Mutating a helical minibinder against a DUF7674 domain

The target was a DUF7674 domain-containing protein from Alteromonadales. All structures here were modeled, and every effect on binding is a prediction drawn from them.

Target sequence: MSKIVIRRFLKDITQHFPEAVPLMEQHEKWAYTSRFEAFSELTNQAFNSGDIDKAIAYLNYMSDKFESASGIEAEYIDVYYVEHLFFSCTTQGIDLGWSLVPKNLQQLYINFHGLAPNKKL

Starting binder, 77 residues: SEEILQEMAALLKALQPQKKQHNYPTEADKYEAKLLHKRADELYDRLEDEPLSEEEQQAIIDEFFSLIAQLEAILQQ

Computed backbone of the complex, before any changes:
């Protein structure tokens, strides 16, 4: 019952971005946090491959969802999408990707990590 | 039981990783706390969504509270 909203959110992601399905399906159906993180990993893959159009589409989708999110939806975007951005990224992927991240999501990232990923010196 | 599930859900909410309020002792402790909370949250979701024997249910509940105790220990430093 309490996770129906997240199940709907995951379904909406796969309807907008069917390419997320293979990454999400590596996790059990009940592993909502891991399935949500799989979409962050898909975004990281777009950064690393230089697929700017896909990266922007994923990021704008999540930015728009965050603006209208309920409590648990906002939590999942913050904790399981934004915090995991750049986890698997090359230096080039980080340099490309950070400027593409909308300001509301950049703020969430900095709130947790303390600084932008390209400022780690 | 329903009461146990309600307690587990309340603990997950109360112990959410928070960006501004928790003073973690180290960066490693911050990431460990997040992994503990994530694992506990997934165990709760498994209890709700997977058909499990009584023995499997109890094992998951026991693991959940063990993870919560570890998380609380980090937060109380």
């Amino acid at each position: 019952m309490s996770k129906i909203v997240i199940r709907r959110f995951l379904k909406d992601i796969t309807q907008h971005f069917p390419e997320a399905v293979p990454l999400m399906e590596q996790h059990e159906k009940w592993a909502y946090t891991s399935r949500f993180e799989a979409f962050s990993e898909l975004t990281n893959q777009a950064f690393n491959s230089g697929d700017i159009d896909k990266a922007i589409a994923y990021l704008n989708y999540m930015s728009d969802k965050f603006e209208s999110a309920s409590g648990i939806e906002a939590e999942y975007i913050d904790v399981y999408y934004v915090e995991h951005l750049f986890f698997s990224c090359t230096t080039q992927g980080i340099d490309l990707g950070w400027s593409l991240v909308p300001k509301n999501l950049q703020q969430l990232y900095i709130n947790f990590h303390g600084l932008a990923p390209n400022k780690k010196l | 039981s329903e009461e146990i599930l309600q307690e587990m859900a309340a603990l997950l909410k109360a112990l959410q990783p928070q960006k501004k309020q928790h003073n973690y002792p180290t960066e490693a402790d911050k990431y460990e706390a997040k992994l503990l909370h994530k694992r506990a949250d997934e165990l709760y979701d498994r209890l709700e969504d997977e058909p499990l024997s009584e023995e499997e249910q109890q094992a998951i509940i026991d693991e959940f509270f063990s993870l919560i105790a570890q998380l609380e220990a980090i937060l109380q430093q």

The starting design had three helices and laid the second across the target. At one end, binder Lys30 and Tyr31 rested against target Phe112, and binder Lys34 paired with target Glu83. In the middle, binder Lys38 formed a salt bridge with target Glu37, while binder Glu42 hydrogen-bonded to target Thr33 and Ser34. Farther along, the binder's Asp41 and Asp45 paired with target Lys3, and its Asp49 with target Arg7. From helix 1, binder Lys19 reached target Asp78 and binder Lys20 touched target Asn111.

Each variant carried mutations in the binder and was compared with the incumbent, the best design up to that point.

1. Lys20Arg + Asp49Glu gave higher predicted affinity. In helix 1, Lys20 had touched target Asn111, whereas Arg20 found no lasting partner. In helix 2, the longer Glu49 kept the hydrogen bond to target Tyr32 and reached target Trp30, but lacked the aspartate's salt bridge to target Arg7. These contacts do not clearly explain the gain, and neither mutation can be credited alone. Both were carried forward.

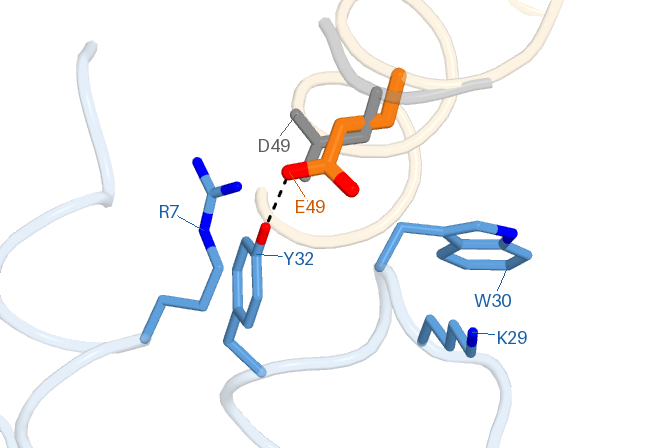
Asp49Glu beside target Arg7, Lys29, Trp30 and Tyr32, with the old side chain in gray, the new one in orange and target residues in blue. Here and below, any dashes link polar atoms that lie close in one sampled model; the text goes by what most predictions agree on, which may be fewer bonds.

2. Gln21Asn was predicted to be neutral. It shortened an amide side chain in helix 1, and neither version engaged the target consistently. The incumbent stayed.

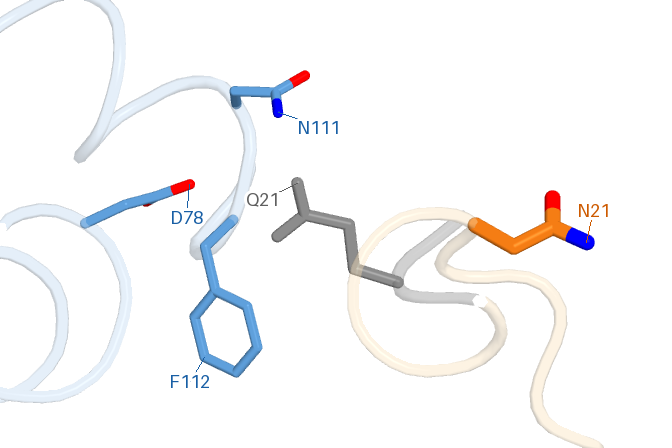
Gln21Asn with target Asp78, Asn111 and Phe112.

3. Lys19Arg was predicted to stabilize the complex by a large margin. Lys19, in helix 1, no longer had a regular partner in the incumbent, but Arg19 formed a salt bridge with target Glu83. Arginine keeps the positive charge while offering more reach and a broad, flat group well suited to a carboxylate, which probably helped.

The surrounding contacts shifted too. Binder Gln16 left target Glu75 for Val79 and a hydrogen bond with Tyr80, and binder Arg20 settled against target Val79. Hydrogen bonds from binder Lys30 to the target's Phe112 backbone and from binder Asp41 to target Tyr76 were lost. The benefit may therefore reflect a better-seated helix 1 as well as the new ion pair. This variant became the incumbent.

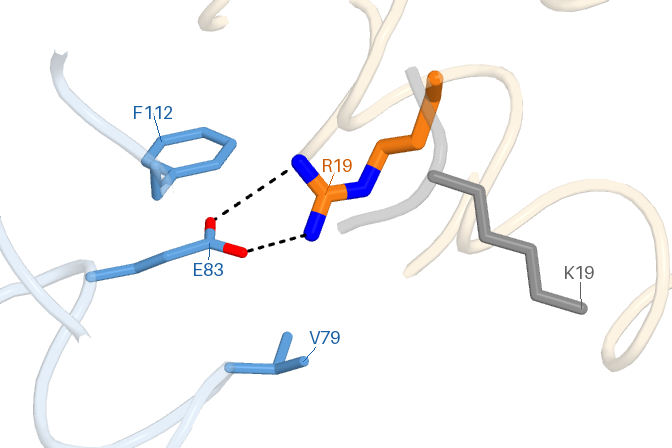
Lys19Arg with target Val79, Glu83 and Phe112, the old binder superimposed on the new pose.

4. Leu35Met + Asp45Asn left predicted affinity about the same. Both sit in helix 2, where position 35 had no consistent partner before or after. Asp45 had formed a salt bridge with target Lys3. The uncharged Asn45 hydrogen-bonded to that lysine and to the target's Trp30 backbone, while staying against target Tyr32. Those bonds may have offset the lost charge pair, but neither mutation was kept.

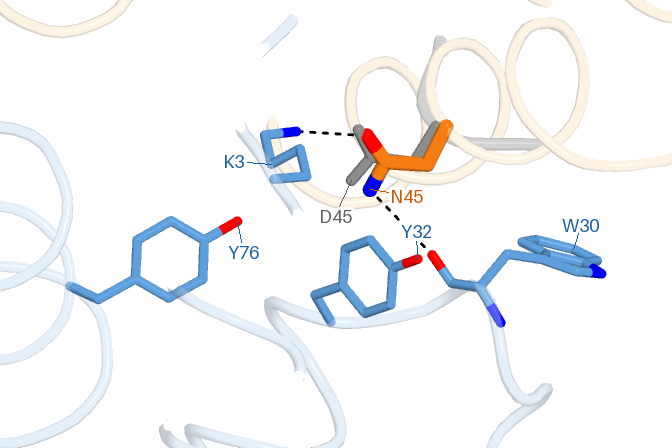
Asp45Asn among target Lys3, Trp30, Tyr32 and Tyr76.

5. Gln16His + Glu42Ile ranked lower. In helix 1, His16 touched target Glu75 and Val79 but lacked the glutamine's hydrogen bond to target Tyr80. In helix 2, Glu42 had hydrogen-bonded to target Thr33 and to both the side chain and backbone of Ser34. Isoleucine's hydrocarbon side chain cannot do that, and it retained only a contact with target Ala31. Binder Lys38 also lost its bond to target Ser34. Either mutation could have caused the drop, and both were discarded.

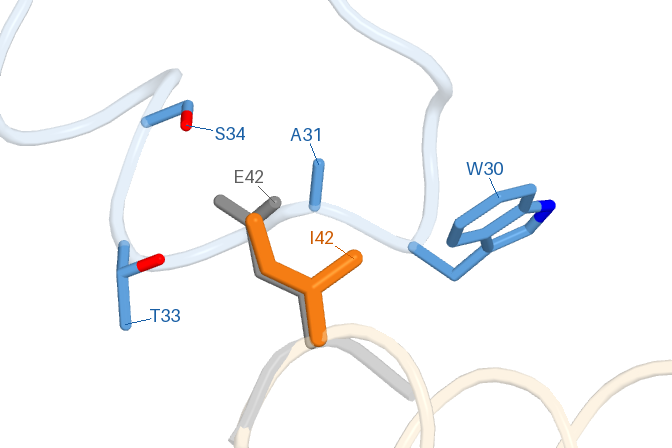
Glu42Ile facing target Trp30, Ala31, Thr33 and Ser34.

6. With Glu49Arg, predicted affinity was essentially unchanged. By now the incumbent's Glu49 had a salt bridge to target Arg7, and the mutation put like charges side by side instead. However, Arg49 kept the contact with target Trp30 and the hydrogen bond to Tyr32, and added a bond to the target's Lys29 backbone. These may have compensated for the repulsion. Glu49 stayed.

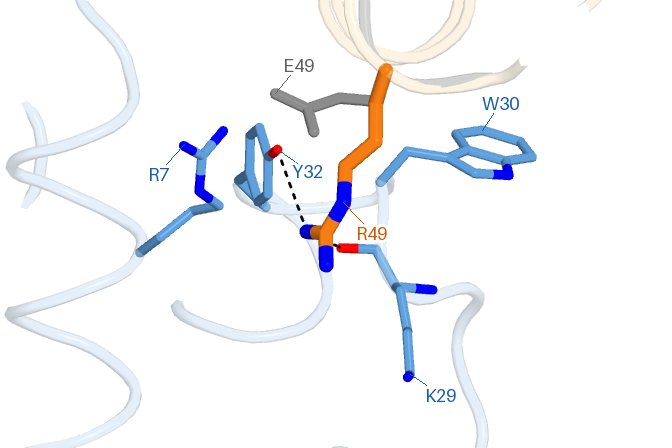
Glu49Arg near target Arg7, Lys29, Trp30 and Tyr32.

7. Glu27Asp + Asp45Asn ranked level with the incumbent. Neither acid at position 27, early in helix 2, held on to the target. Asn45 again traded the salt bridge for hydrogen bonds to target Lys3 and the Trp30 backbone, while binder Glu49 lost touch with that tryptophan. The pair was not adopted.

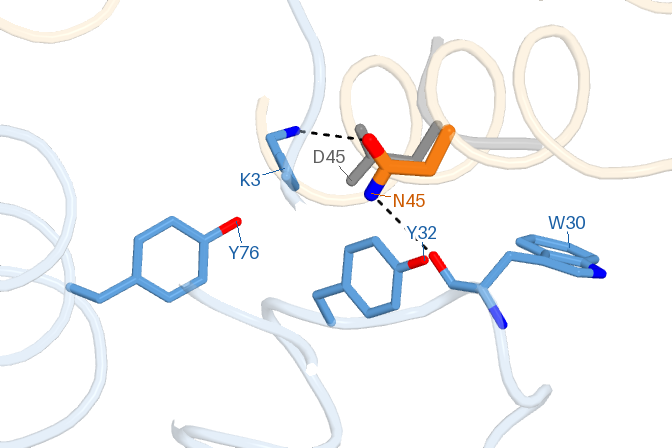
Asp45Asn alongside target Lys3, Trp30, Tyr32 and Tyr76.

8. Glu42Arg was predicted to destabilize the complex. Arg42 still hydrogen-bonded to target Ser34, but gave up the glutamate's bonds to target Thr33 and the Ser34 backbone, along with its packing against Trp30 and Ala31. Binder Lys38 again lost its bond to target Ser34, though binder Lys30 regained one to the target's Phe112 backbone. A carboxylate accepts hydrogen bonds from hydroxyls and backbone NH groups, whereas arginine's side chain donates them. A need for an acceptor here would fit both this result and the isoleucine variant. Glu42 was retained.

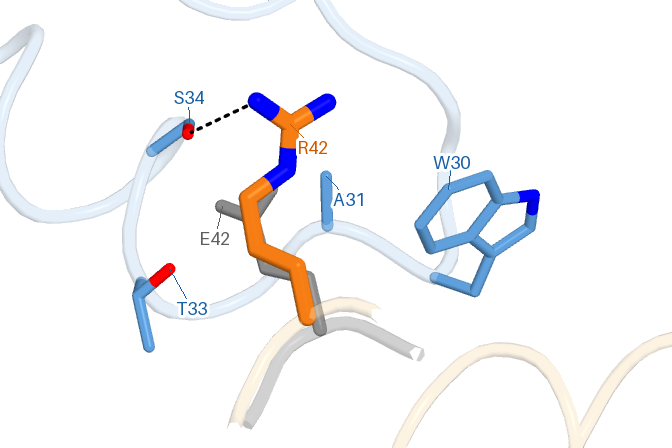
Glu42Arg facing target Trp30, Ala31, Thr33 and Ser34.

9. Arg19Tyr made predicted affinity much lower. The salt bridge to target Glu83 disappeared, and the uncharged ring only grazed target Val79 and Glu83. Binder Gln16 also let go of target Val79 and Tyr80 and returned to Glu75, undoing part of the shift seen when Arg19 arrived. Lysine had offered charge and tyrosine offered bulk, so arginine's advantage seems to lie in combining charge with suitable reach and shape. The mutation was rejected.

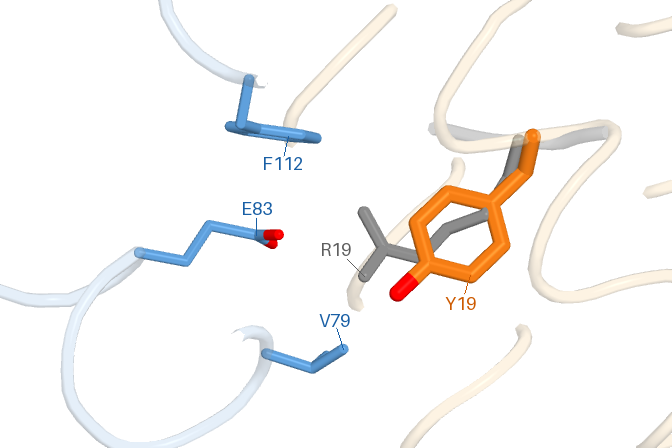
Arg19Tyr with target Val79, Glu83 and Phe112.

10. Glu7Ala + Asp45Asn was predicted to be neutral. Position 7, in helix 1, had no regular target partner as either residue. Asn45 once more hydrogen-bonded to target Lys3 and the Trp30 backbone in place of the salt bridge. The same outcome with three different companion mutations suggests that position 45 can do without its charge if it keeps polar contacts. The incumbent stood.

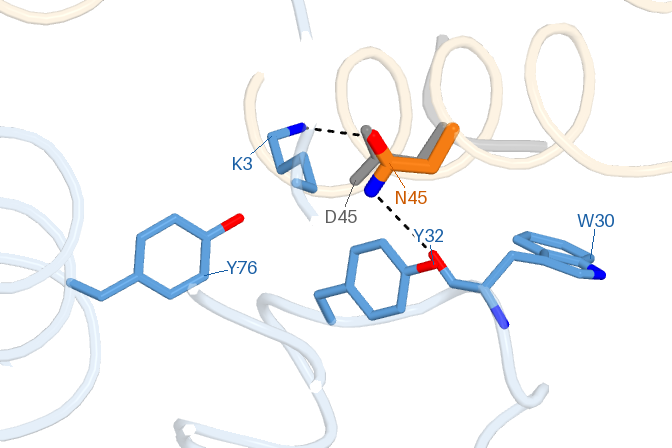
Asp45Asn next to target Lys3, Trp30, Tyr32 and Tyr76.

11. Glu49Asp, which restored the starting residue, ranked about the same. The shorter acid no longer reached target Trp30 but kept the salt bridge to Arg7 and the hydrogen bond to Tyr32. Aspartate, glutamate and arginine all bonded to that tyrosine, which may explain the position's tolerance. The result also hints that Lys20Arg mattered more in the first variant, although the background had since changed. Glu49 remained.

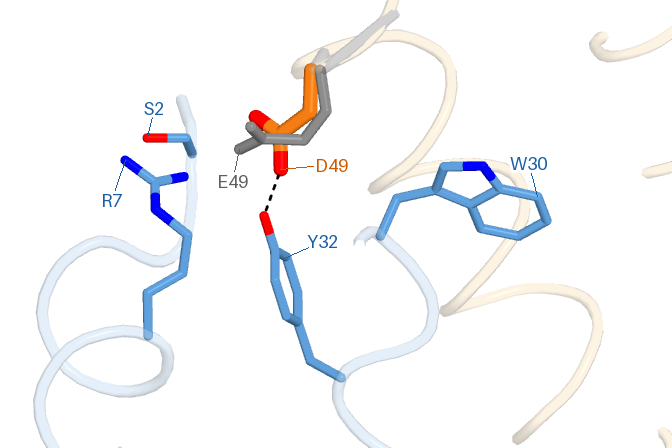
Glu49Asp with target Ser2, Arg7, Trp30 and Tyr32.

12. Glu72Ile had no clear effect on predicted affinity. It replaced an acid with a hydrophobic residue in helix 3, too far from the target for either to touch it. An unfavorable approach between binder Glu50 and target Glu28 vanished, as it had in several other neutral variants, with no evident benefit. The mutation was dropped.

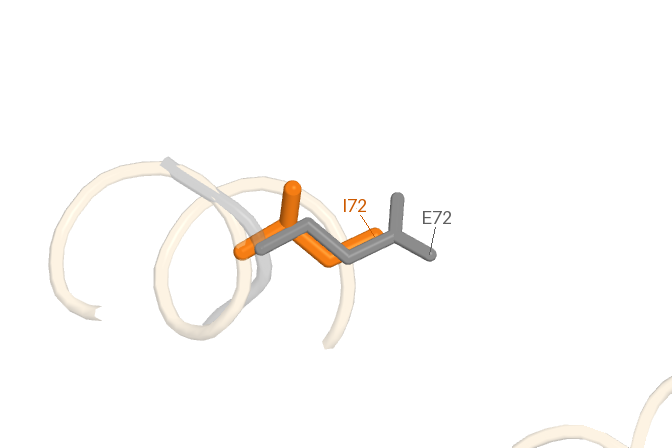
Glu72Ile, with no target residue close enough to draw.

13. Asn23Lys was predicted to neither stabilize nor destabilize the complex. It added a positive charge to the loop between helices 1 and 2, but the lysine, like the asparagine, found no partner on the target. The incumbent was unchanged.

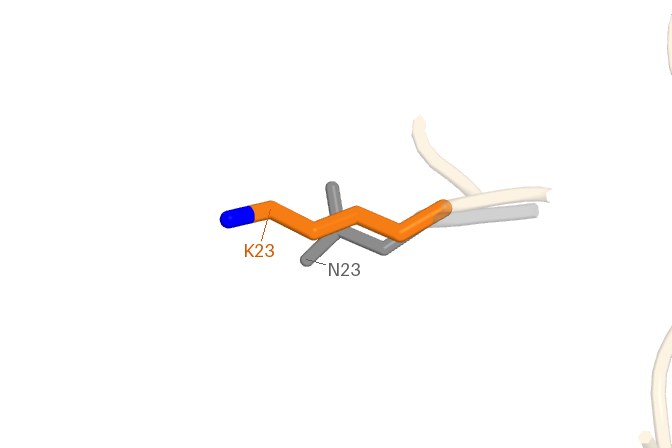
Asn23Lys, with no target residue near enough to show.

14. Leu12Val + Glu27Asp ranked alongside the incumbent. Position 12, in helix 1, had no persistent target contact with either side chain. Asp27 brushed target Lys120, where Glu27 had had no partner, and binder Asp41 lost contact with target Thr33. Opposite charges can attract, but so glancing an encounter probably added little. Neither mutation was carried forward.

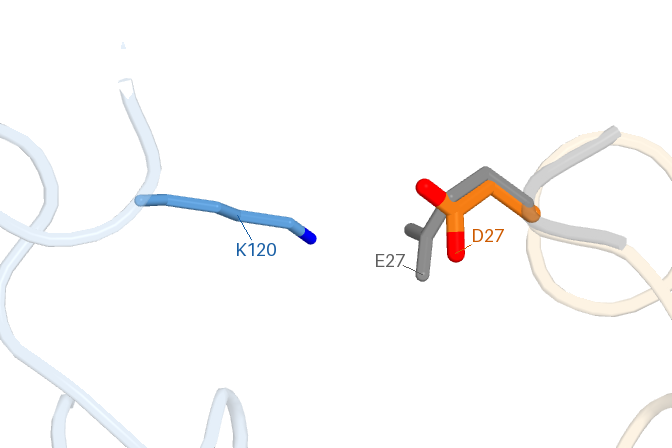
Glu27Asp and target Lys120.

15. For Phe65Tyr, predicted affinity held steady. The added hydroxyl sat in helix 3, out of the target's reach. Elsewhere, binder Lys30 regained its hydrogen bond to the target's Phe112 backbone. That bond had also appeared in lower-ranked variants, so it seems a poor guide to the outcome. Phe65 stayed.

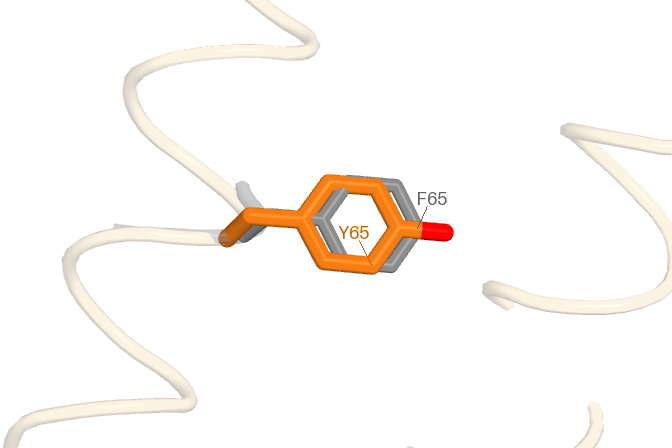
Phe65Tyr, with no target residue within drawing range.

16. His37Lys was predicted to be deleterious. Both side chains, midway along helix 2, only skimmed target Tyr80, so the direct contacts do not explain it. The changes lay elsewhere: binder Gln16 lost its hydrogen bond to target Tyr80, and binder Asp41 took up that tyrosine while losing its salt bridge to target Lys3. Binder Lys38 also lost target Ser34. The flexible, charged lysine may have unsettled this network, and His37 was kept.

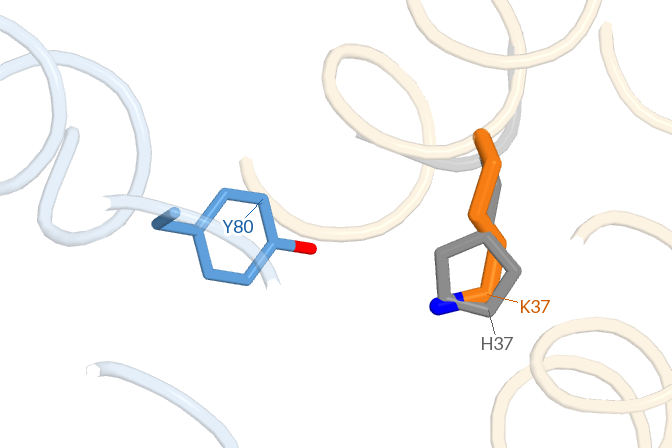
His37Lys beside target Tyr80.

17. Arg46Lys left the ranking much as it was. Both residues lay against target Trp30 from helix 2, suggesting that either long, basic side chain can cover the ring. Binder Glu50 lost its hydrogen bond to that tryptophan but also its like-charge approach to target Glu28. The incumbent was retained.

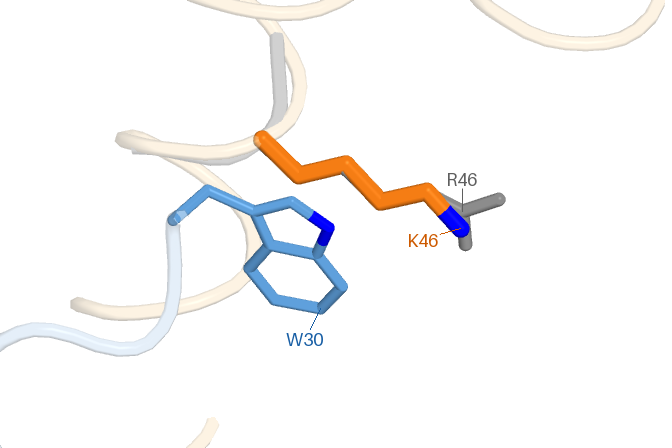
Arg46Lys against target Trp30.

The best design overall was variant 3, carrying Lys19Arg + Lys20Arg + Asp49Glu. It ranked far higher than the start, and its interface was predicted with confidence. In that model, binder Arg20 formed salt bridges with target Asp78 and Glu83 and lay against Val79 and Phe112.

Final binder: SEEILQEMAALLKALQPQRRQHNYPTEADKYEAKLLHKRADELYDRLEEEPLSEEEQQAIIDEFFSLIAQLEAILQQ

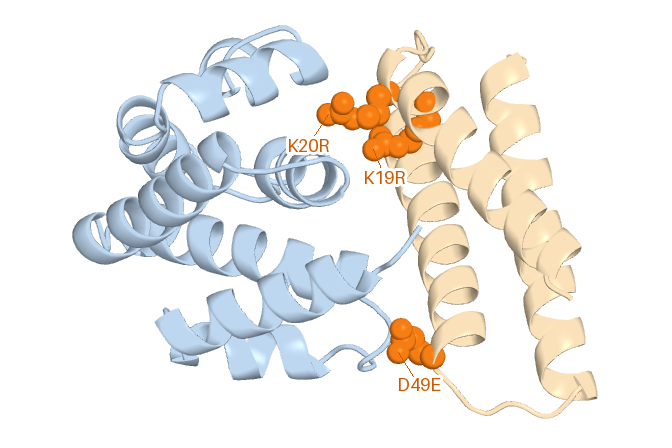
The whole final complex, with the target in pale blue, the binder in pale orange and side chains that differ from the start as orange spheres.

For this target, the predictions favor a binder with a basic patch at one end of the interface and an acidic stretch at the other. The strongest preference was for arginine at binder position 19, paired with target Glu83, where lysine and tyrosine both ranked far lower. Binder Arg20, Lys34 and Lys38 complete the basic patch facing target Asp78, Glu83 and Glu37, and binder Gln16 bonds to target Tyr80, though none was tested alone.

In the middle, the models favor glutamate at position 42, accepting hydrogen bonds from target Thr33 and Ser34. Beyond it, around target Lys3, Arg7, Trp30 and Tyr32, they allow more choice: aspartate or asparagine at 45, arginine or lysine at 46, and aspartate, glutamate or even arginine at 49.

The predictions argue against removing Arg19, reversing the charge at 42 or replacing His37 with lysine. Isoleucine at 42 is also suspect, though it was only tried together with His16. The mutations tried away from the interface offered no predicted gain.